The surface that this nanobody covered on HigB, a bacterial mRNA interferase, was a patch where helices meet loops and a short stretch of strand. It offered aromatic rings, charged side chains and exposed backbone. All the structures and binding outcomes here were computed, and none was measured.

The target sequence was: MHIISQKKLRDFWTIQPKAELDLRKWYAFVRRCHWRNSADIKAVFATASFFRGNRVVFNIGGNNFRLVVKMVYQSFRVYVRFVGTHAEYDRIDAETI

The starting nanobody, numbered sequentially along its chain, was: QVQLQESGGGLVQAGGSLRLSCAASGGTSSILTMAWFRQAPGKAREFAAGIITSDGRTDYEDSVKGRFTISRDNAKNTMYLQMNSLKPEDTAVYYCAALRMALRGLGIREEFVDYWGKGTQVTVSS

Computed backbone of the complex, before any changes:
Amino acid sequence: MHIISQKKLRDFWTIQPKAELDLRKWYAFVRRCHWRNSADIKAVFATASFFRGNRVVFNIGGNNFRLVVKMVYQSFRVYVRFVGTHAEYDRIDAETI
Amino acid sequence: QVQLQESGGGLVQAGGSLRLSCAASGGTSSILTMAWFRQAPGKAREFAAGIITSDGRTDYEDSVKGRFTISRDNAKNTMYLQMNSLKPEDTAVYYCAALRMALRGLGIREEFVDYWGKGTQVTVSS
Repeated sequence: MHIISQKKLRDFWTIQPKAELDLRKWYAFVRRCHWRNSADIKAVFATASFFRGNRVVFNIGGNNFRLVVKMVYQSFRVYVRFVGTHAEYDRIDAETI
Repeated sequence: QVQLQESGGGLVQAGGSLRLSCAASGGTSSILTMAWFRQAPGKAREFAAGIITSDGRTDYEDSVKGRFTISRDNAKNTMYLQMNSLKPEDTAVYYCAALRMALRGLGIREEFVDYWGKGTQVTVSS
């Protein structure tokens, strides 16, 4: 997948160093994936949540962090919409952020 | 730090059974996948079985499907591998593994393991 963008991930782990290793692992893994639909994601990421608008929420660093992406399967793109703590995630709308 | 301790390895005749245990301690709330890997003599360490800690979903390598059963006791933070109908080809060092990502199937790869046990030897004689 083509991930847009790692900068949003780096900006977060600069202020939250505990997330860096797990986000880098996620980034490295997803870059090698060729996801055609949500089933391909669910087959690999057991706890991923799926929302309207091709939104996917990943658990990062156990249950400590949430990563929200928008999928564009046709072009194999993953748009990073939000990354934050579990508490910060509870204050956003995954479908619209 | 998460610590993993395997037990239950040993010598068994072909067709026999063994049950492996892996006790997890330390910061275990960060563990989202537990798995067994095995390393046969002269070979790479390879995935054998995996379990998702939140819901108990399991994955198996094709060569062990129907013979091996992975399970977990959440209260004890202990994973088990029931190995039935053992073959000489199952001879390996079996490693407990823990991942901070909830991964399934081909996603359970050695490079994504965060914590390893010391390993336990399983020897299957013909």

The models could not place this nanobody reliably on the target. Each design added one mutation to the parent, meaning the best sequence up to that point.

The first design, F112D in CDR3, was predicted to be neutral and was not kept. The aspartate lay against target F29 and formed a salt bridge with target R32, but the unsettled parent offered no contacts for comparison.

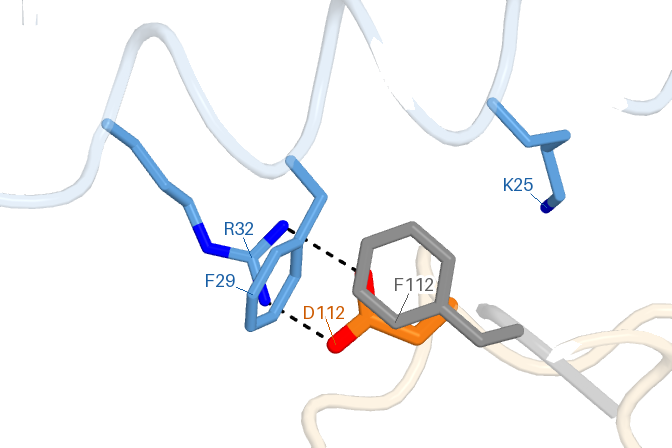
F112D is shown with target K25, F29 and R32, with the old side chain gray, the new one orange and target residues blue. The close-ups each come from a single predicted structure, whose polar contacts are dashed; the text goes by what most predictions agree on, which may be fewer bonds.

With R100K, also in CDR3, predicted affinity was lower. The positive charge was preserved, but neither version settled into a dependable pose, so contacts could not explain the drop.

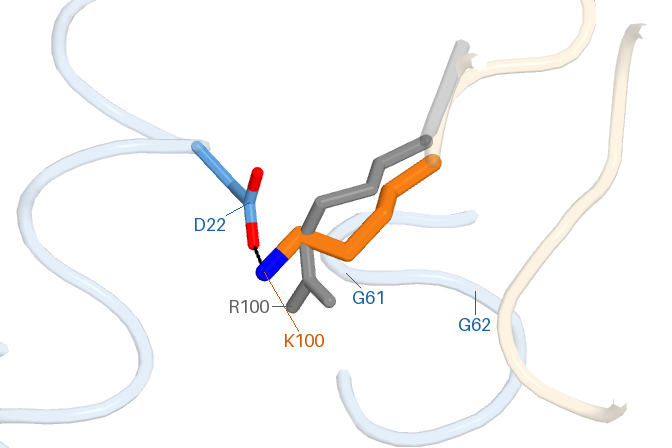
R100K is shown with target D22, G61 and G62.

D114N, in CDR3, was predicted to be beneficial. The nanobody now had a defined position, with the asparagine hydrogen bonded to target D22. Replacing a carboxylate with an amide plausibly removed repulsion between two acids and supplied a donor. This design became the parent.

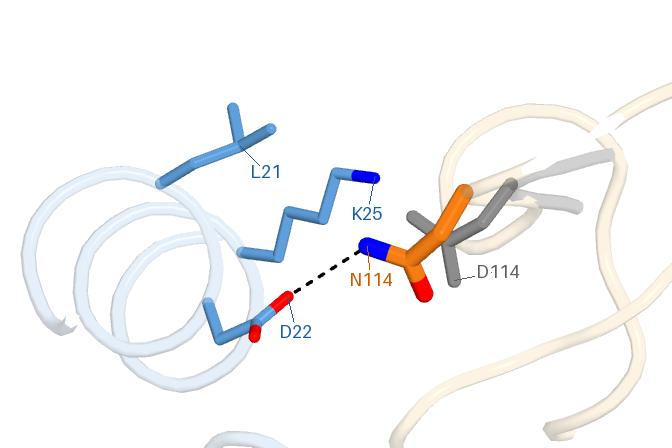
D114N is shown with target L21, D22 and K25.

A102W lowered predicted affinity sharply. In the parent, this CDR3 alanine made a backbone-to-backbone hydrogen bond with target A46 and rested against T47. With tryptophan the pose became uncertain, suggesting that backbones this close left no room for a large ring.

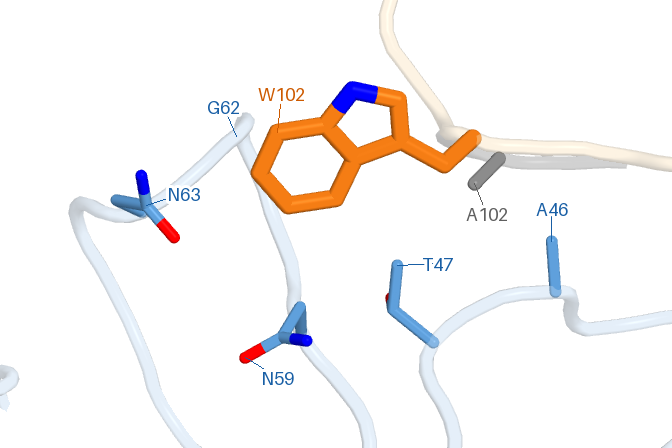
A102W is shown with target A46, T47, N59, G62 and N63.

In CDR2, I52Y was predicted to be strongly deleterious. The isoleucine had sat against target A46, whereas the tyrosine design could not be placed reliably. A compact aliphatic group probably fitted that small methyl better than a long, rigid phenol.

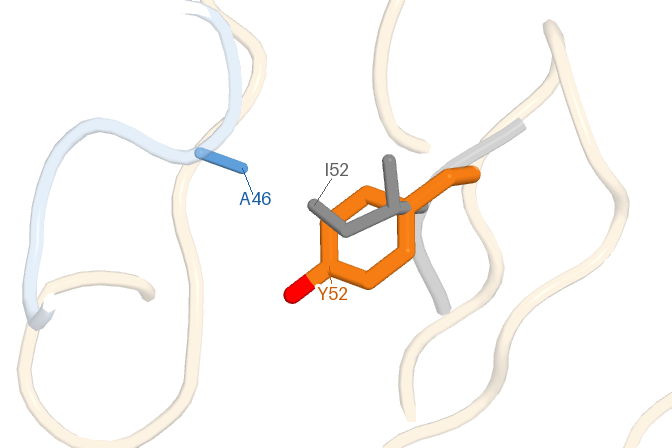
I52Y is shown with target A46.

The modelled interface improved with L32N in CDR1. The leucine had leaned on target G62, while the asparagine only grazed G62 and N63, and binder R100 lost a backbone hydrogen bond to G62. A polar residue may have suited this polar loop, but the contacts did not explain the gain. The new parent carried D114N and L32N.

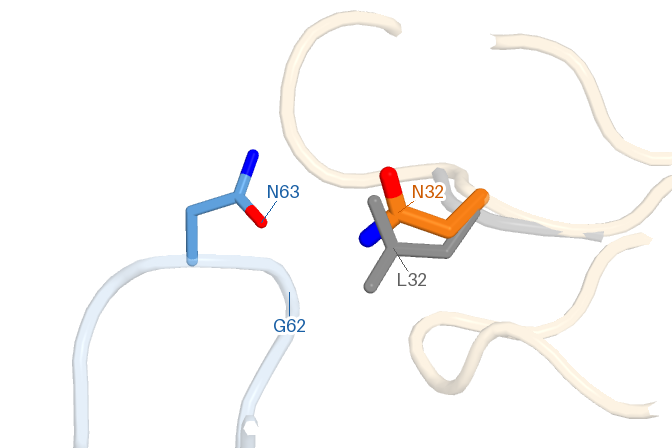
L32N is shown with target G62 and N63.

R104Y, back in CDR3, was predicted to be deleterious. The backbone hydrogen bond to target V44 survived, but the arginine's contact with A46 disappeared. The flexible chain may have followed the target loop more easily than a ring could.

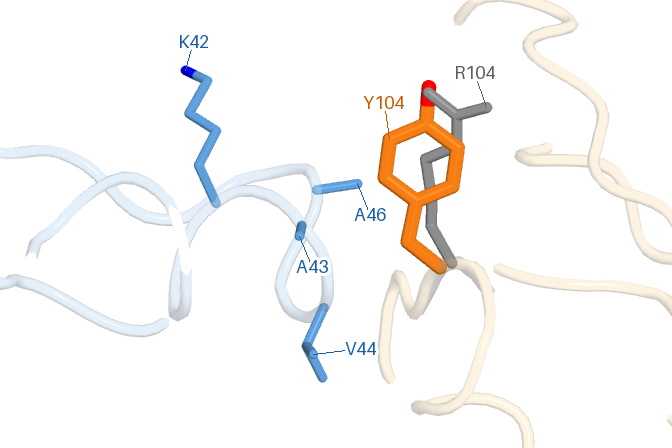
R104Y is shown with target K42, A43, V44 and A46.

Predicted affinity was much lower with R57L in CDR2. The arginine had hydrogen bonded to the backbone of target A46, while leucine made no lasting contact with the target. Binder R100 regained its backbone bond to G62 without rescuing the design. The lost bond or the leucine itself could have been responsible.

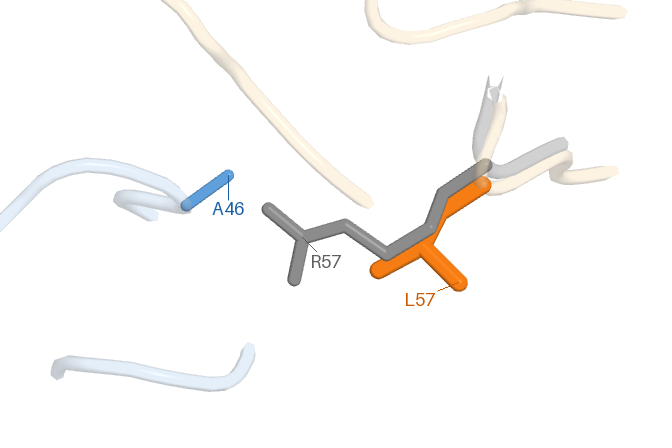
R57L is shown with target A46.

With A102P, the modelled interface deteriorated severely. The alanine's bond to target A46 and contact with T47 gave way to an unresolved pose. Proline lacks a backbone amide hydrogen and restricts the chain, so together with the tryptophan result, this suggested a need for both small size and an ordinary backbone.

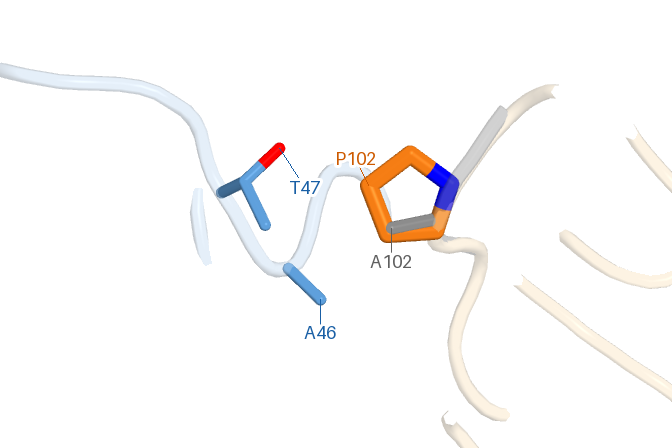
A102P, laid onto the earlier design's pose, is shown with target A46 and T47.

F112I gave a lower predicted affinity. Like the phenylalanine, isoleucine lay against target K25 and F29, and binder M101 even gained contact with K25 and W26. A flat ring may have covered this helix face better. The earlier aspartate had been tolerated, but in a parent with no settled interface to lose.

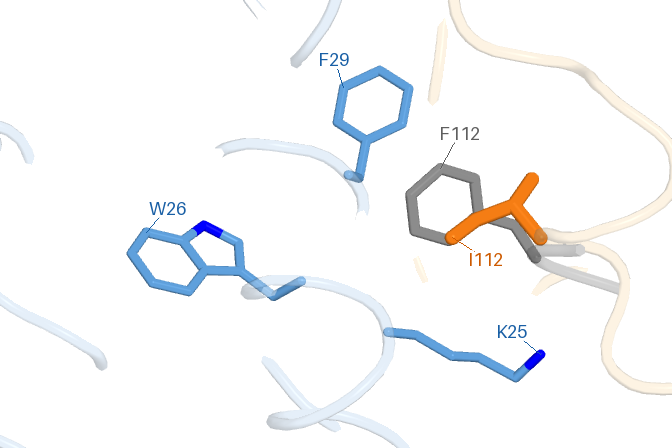
F112I is shown with target K25, W26 and F29.

M101F, in CDR3, was predicted to be strongly beneficial. The methionine had only brushed target D22, K25, F45, N59 and I60. Phenylalanine nestled against D22, W26, F45 and I60, apparently filling a largely hydrophobic hollow between helix, loop and strand. It joined the two asparagines in the parent.

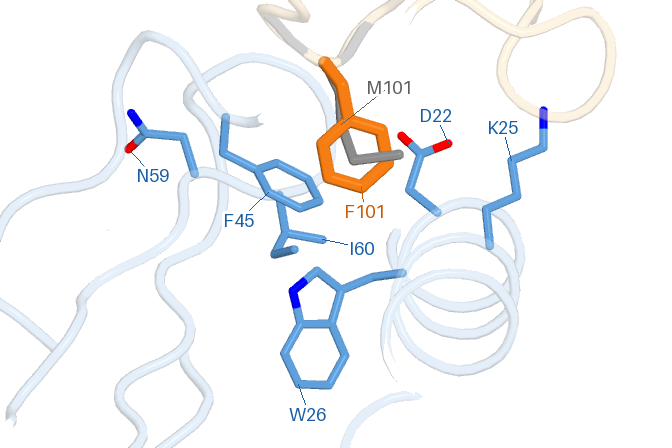
M101F is shown with target D22, K25, W26, F45, N59 and I60.

R57G left predicted affinity about the same and was not carried forward. In this parent the arginine made only glancing contact with target A46, and glycine made no steady contact. The side chain thus seemed dispensable here. The earlier penalty could have reflected either leucine itself or that parent's greater reliance on the arginine.

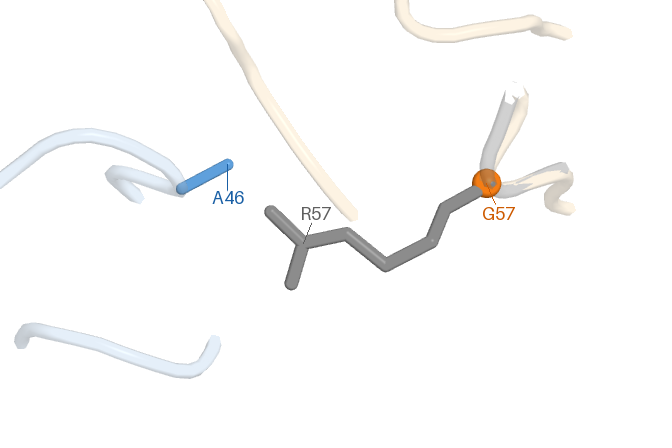
R57G is shown with target A46.

F112Y was predicted to be highly deleterious. The ring still met target K25 and F29, and binder R104 gained contact with V44. However, binder R109 left F29, and binder E111 lost its backbone hydrogen bond to K25. The added hydroxyl seemed to disturb neighbouring parts of CDR3, so an aromatic ring alone was not enough.

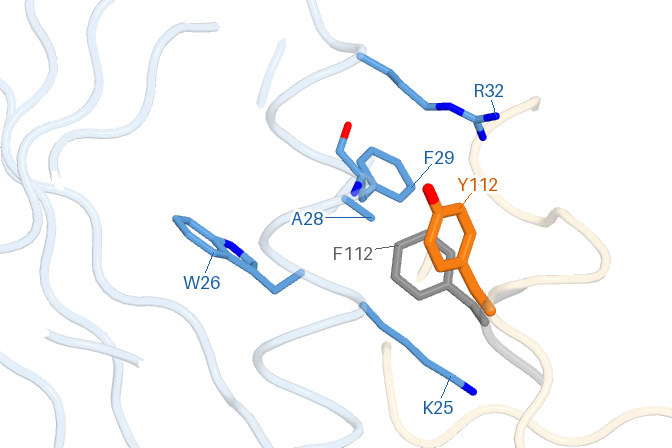
F112Y is shown with target K25, W26, A28, F29 and R32.

The modelled interface also deteriorated greatly with L103F in CDR3. Both residues contacted target V44 and F45, but with phenylalanine, binder R109 lost F29 and binder V113 lost its backbone hydrogen bond to K25. The extra bulk probably nudged the loop away from the helix.

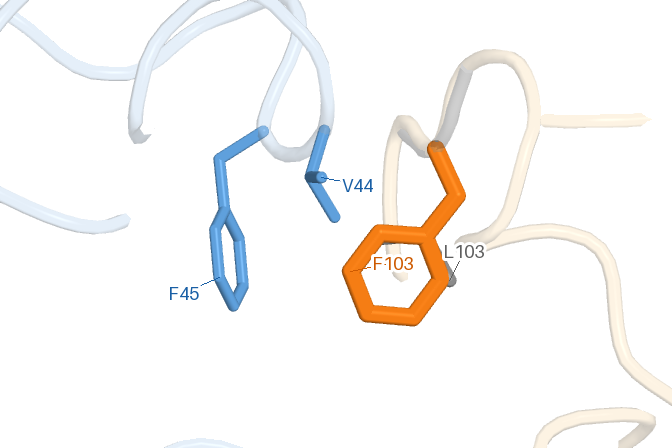
L103F is shown with target V44 and F45.

G107L, further along CDR3, brought a large fall in predicted affinity. The glycine had scarcely reached target F29 and V44. Leucine pressed against both, but binder R109 lost its own contact with F29. The new side chain may have crowded its neighbour, or the loop may have needed glycine's backbone freedom.

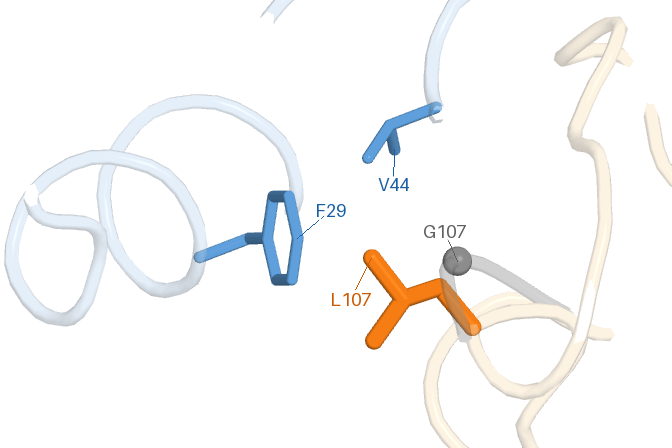
G107L is shown with target F29 and V44.

Predicted affinity was higher with R109I in CDR3. The arginine had lain on target F29 while holding its positive charge near target R32. Isoleucine kept the F29 contact without the charge, which likely relieved repulsion. This design became the parent.

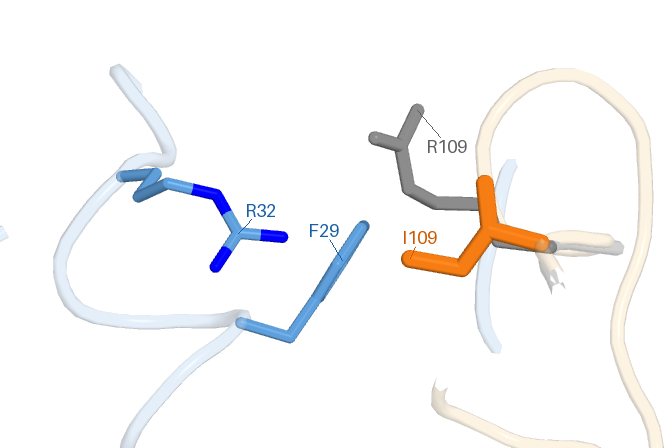
R109I is shown with target F29 and R32.

R100N was predicted to be neutral, and the parent stayed. The arginine had formed a salt bridge with target D22 and touched G61. Asparagine hydrogen bonded to D22 and lay against both residues, though binder E111 lost its backbone bond to K25. Since lysine had fared worse in the starting sequence, hydrogen-bond geometry may have mattered more here than positive charge.

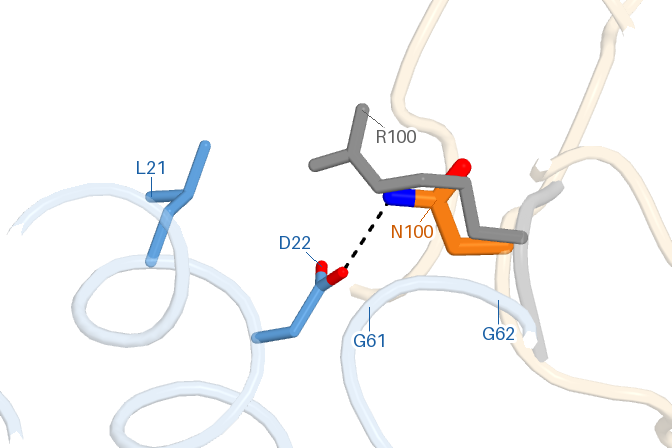
R100N is shown with target L21, D22, G61 and G62.

The best design overall combined L32N, M101F, R109I and D114N. Its predicted affinity was much higher than that of the start, and its interface was modelled with confidence.

Its sequence was: QVQLQESGGGLVQAGGSLRLSCAASGGTSSINTMAWFRQAPGKAREFAAGIITSDGRTDYEDSVKGRFTISRDNAKNTMYLQMNSLKPEDTAVYYCAALRFALRGLGIIEEFVNYWGKGTQVTVSS

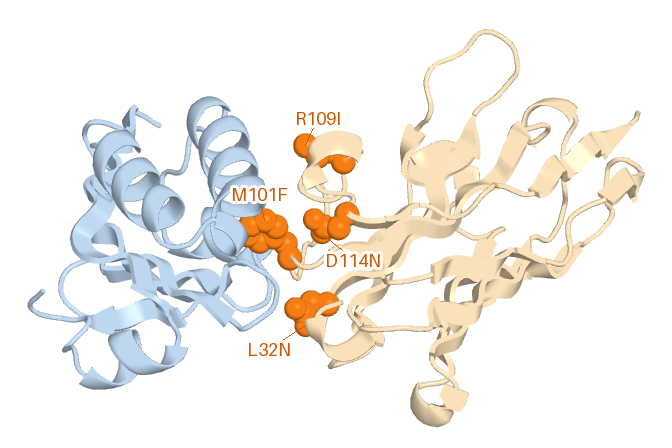
The whole final complex is shown with the target pale blue, the binder pale orange and the side chains that differ from the start as orange spheres.

Taken together, the predictions favored an interface carried mainly by CDR3. They favored phenylalanine at binder position 101, against target W26, F45 and I60, and another at 112, across target K25 and F29. Modest aliphatic side chains suited binder positions 52, 103 and 109, facing target A46, the V44 and F45 pair, and F29, respectively. Alanine at 102 and arginine at 104 let the binder's backbone pair with target A46 and V44, while glycine was preferred at 107.

Around this core, target D22 was best met by hydrogen-bond donors, asparagine at binder position 114 and arginine or asparagine at 100. Target K25 bonded to the backbone of binder E111 and V113, and target R32 formed a salt bridge with E111. Asparagine was also favored over leucine at binder position 32, for reasons that remained unclear.

The predictions argued against like charges beside target D22 or R32, extra bulk at binder positions 52, 102, 103 and 107, proline at 102, tyrosine at 104 or 112, and leucine at 57. Added size paid off at 101, where the target appeared to have a hollow to fill.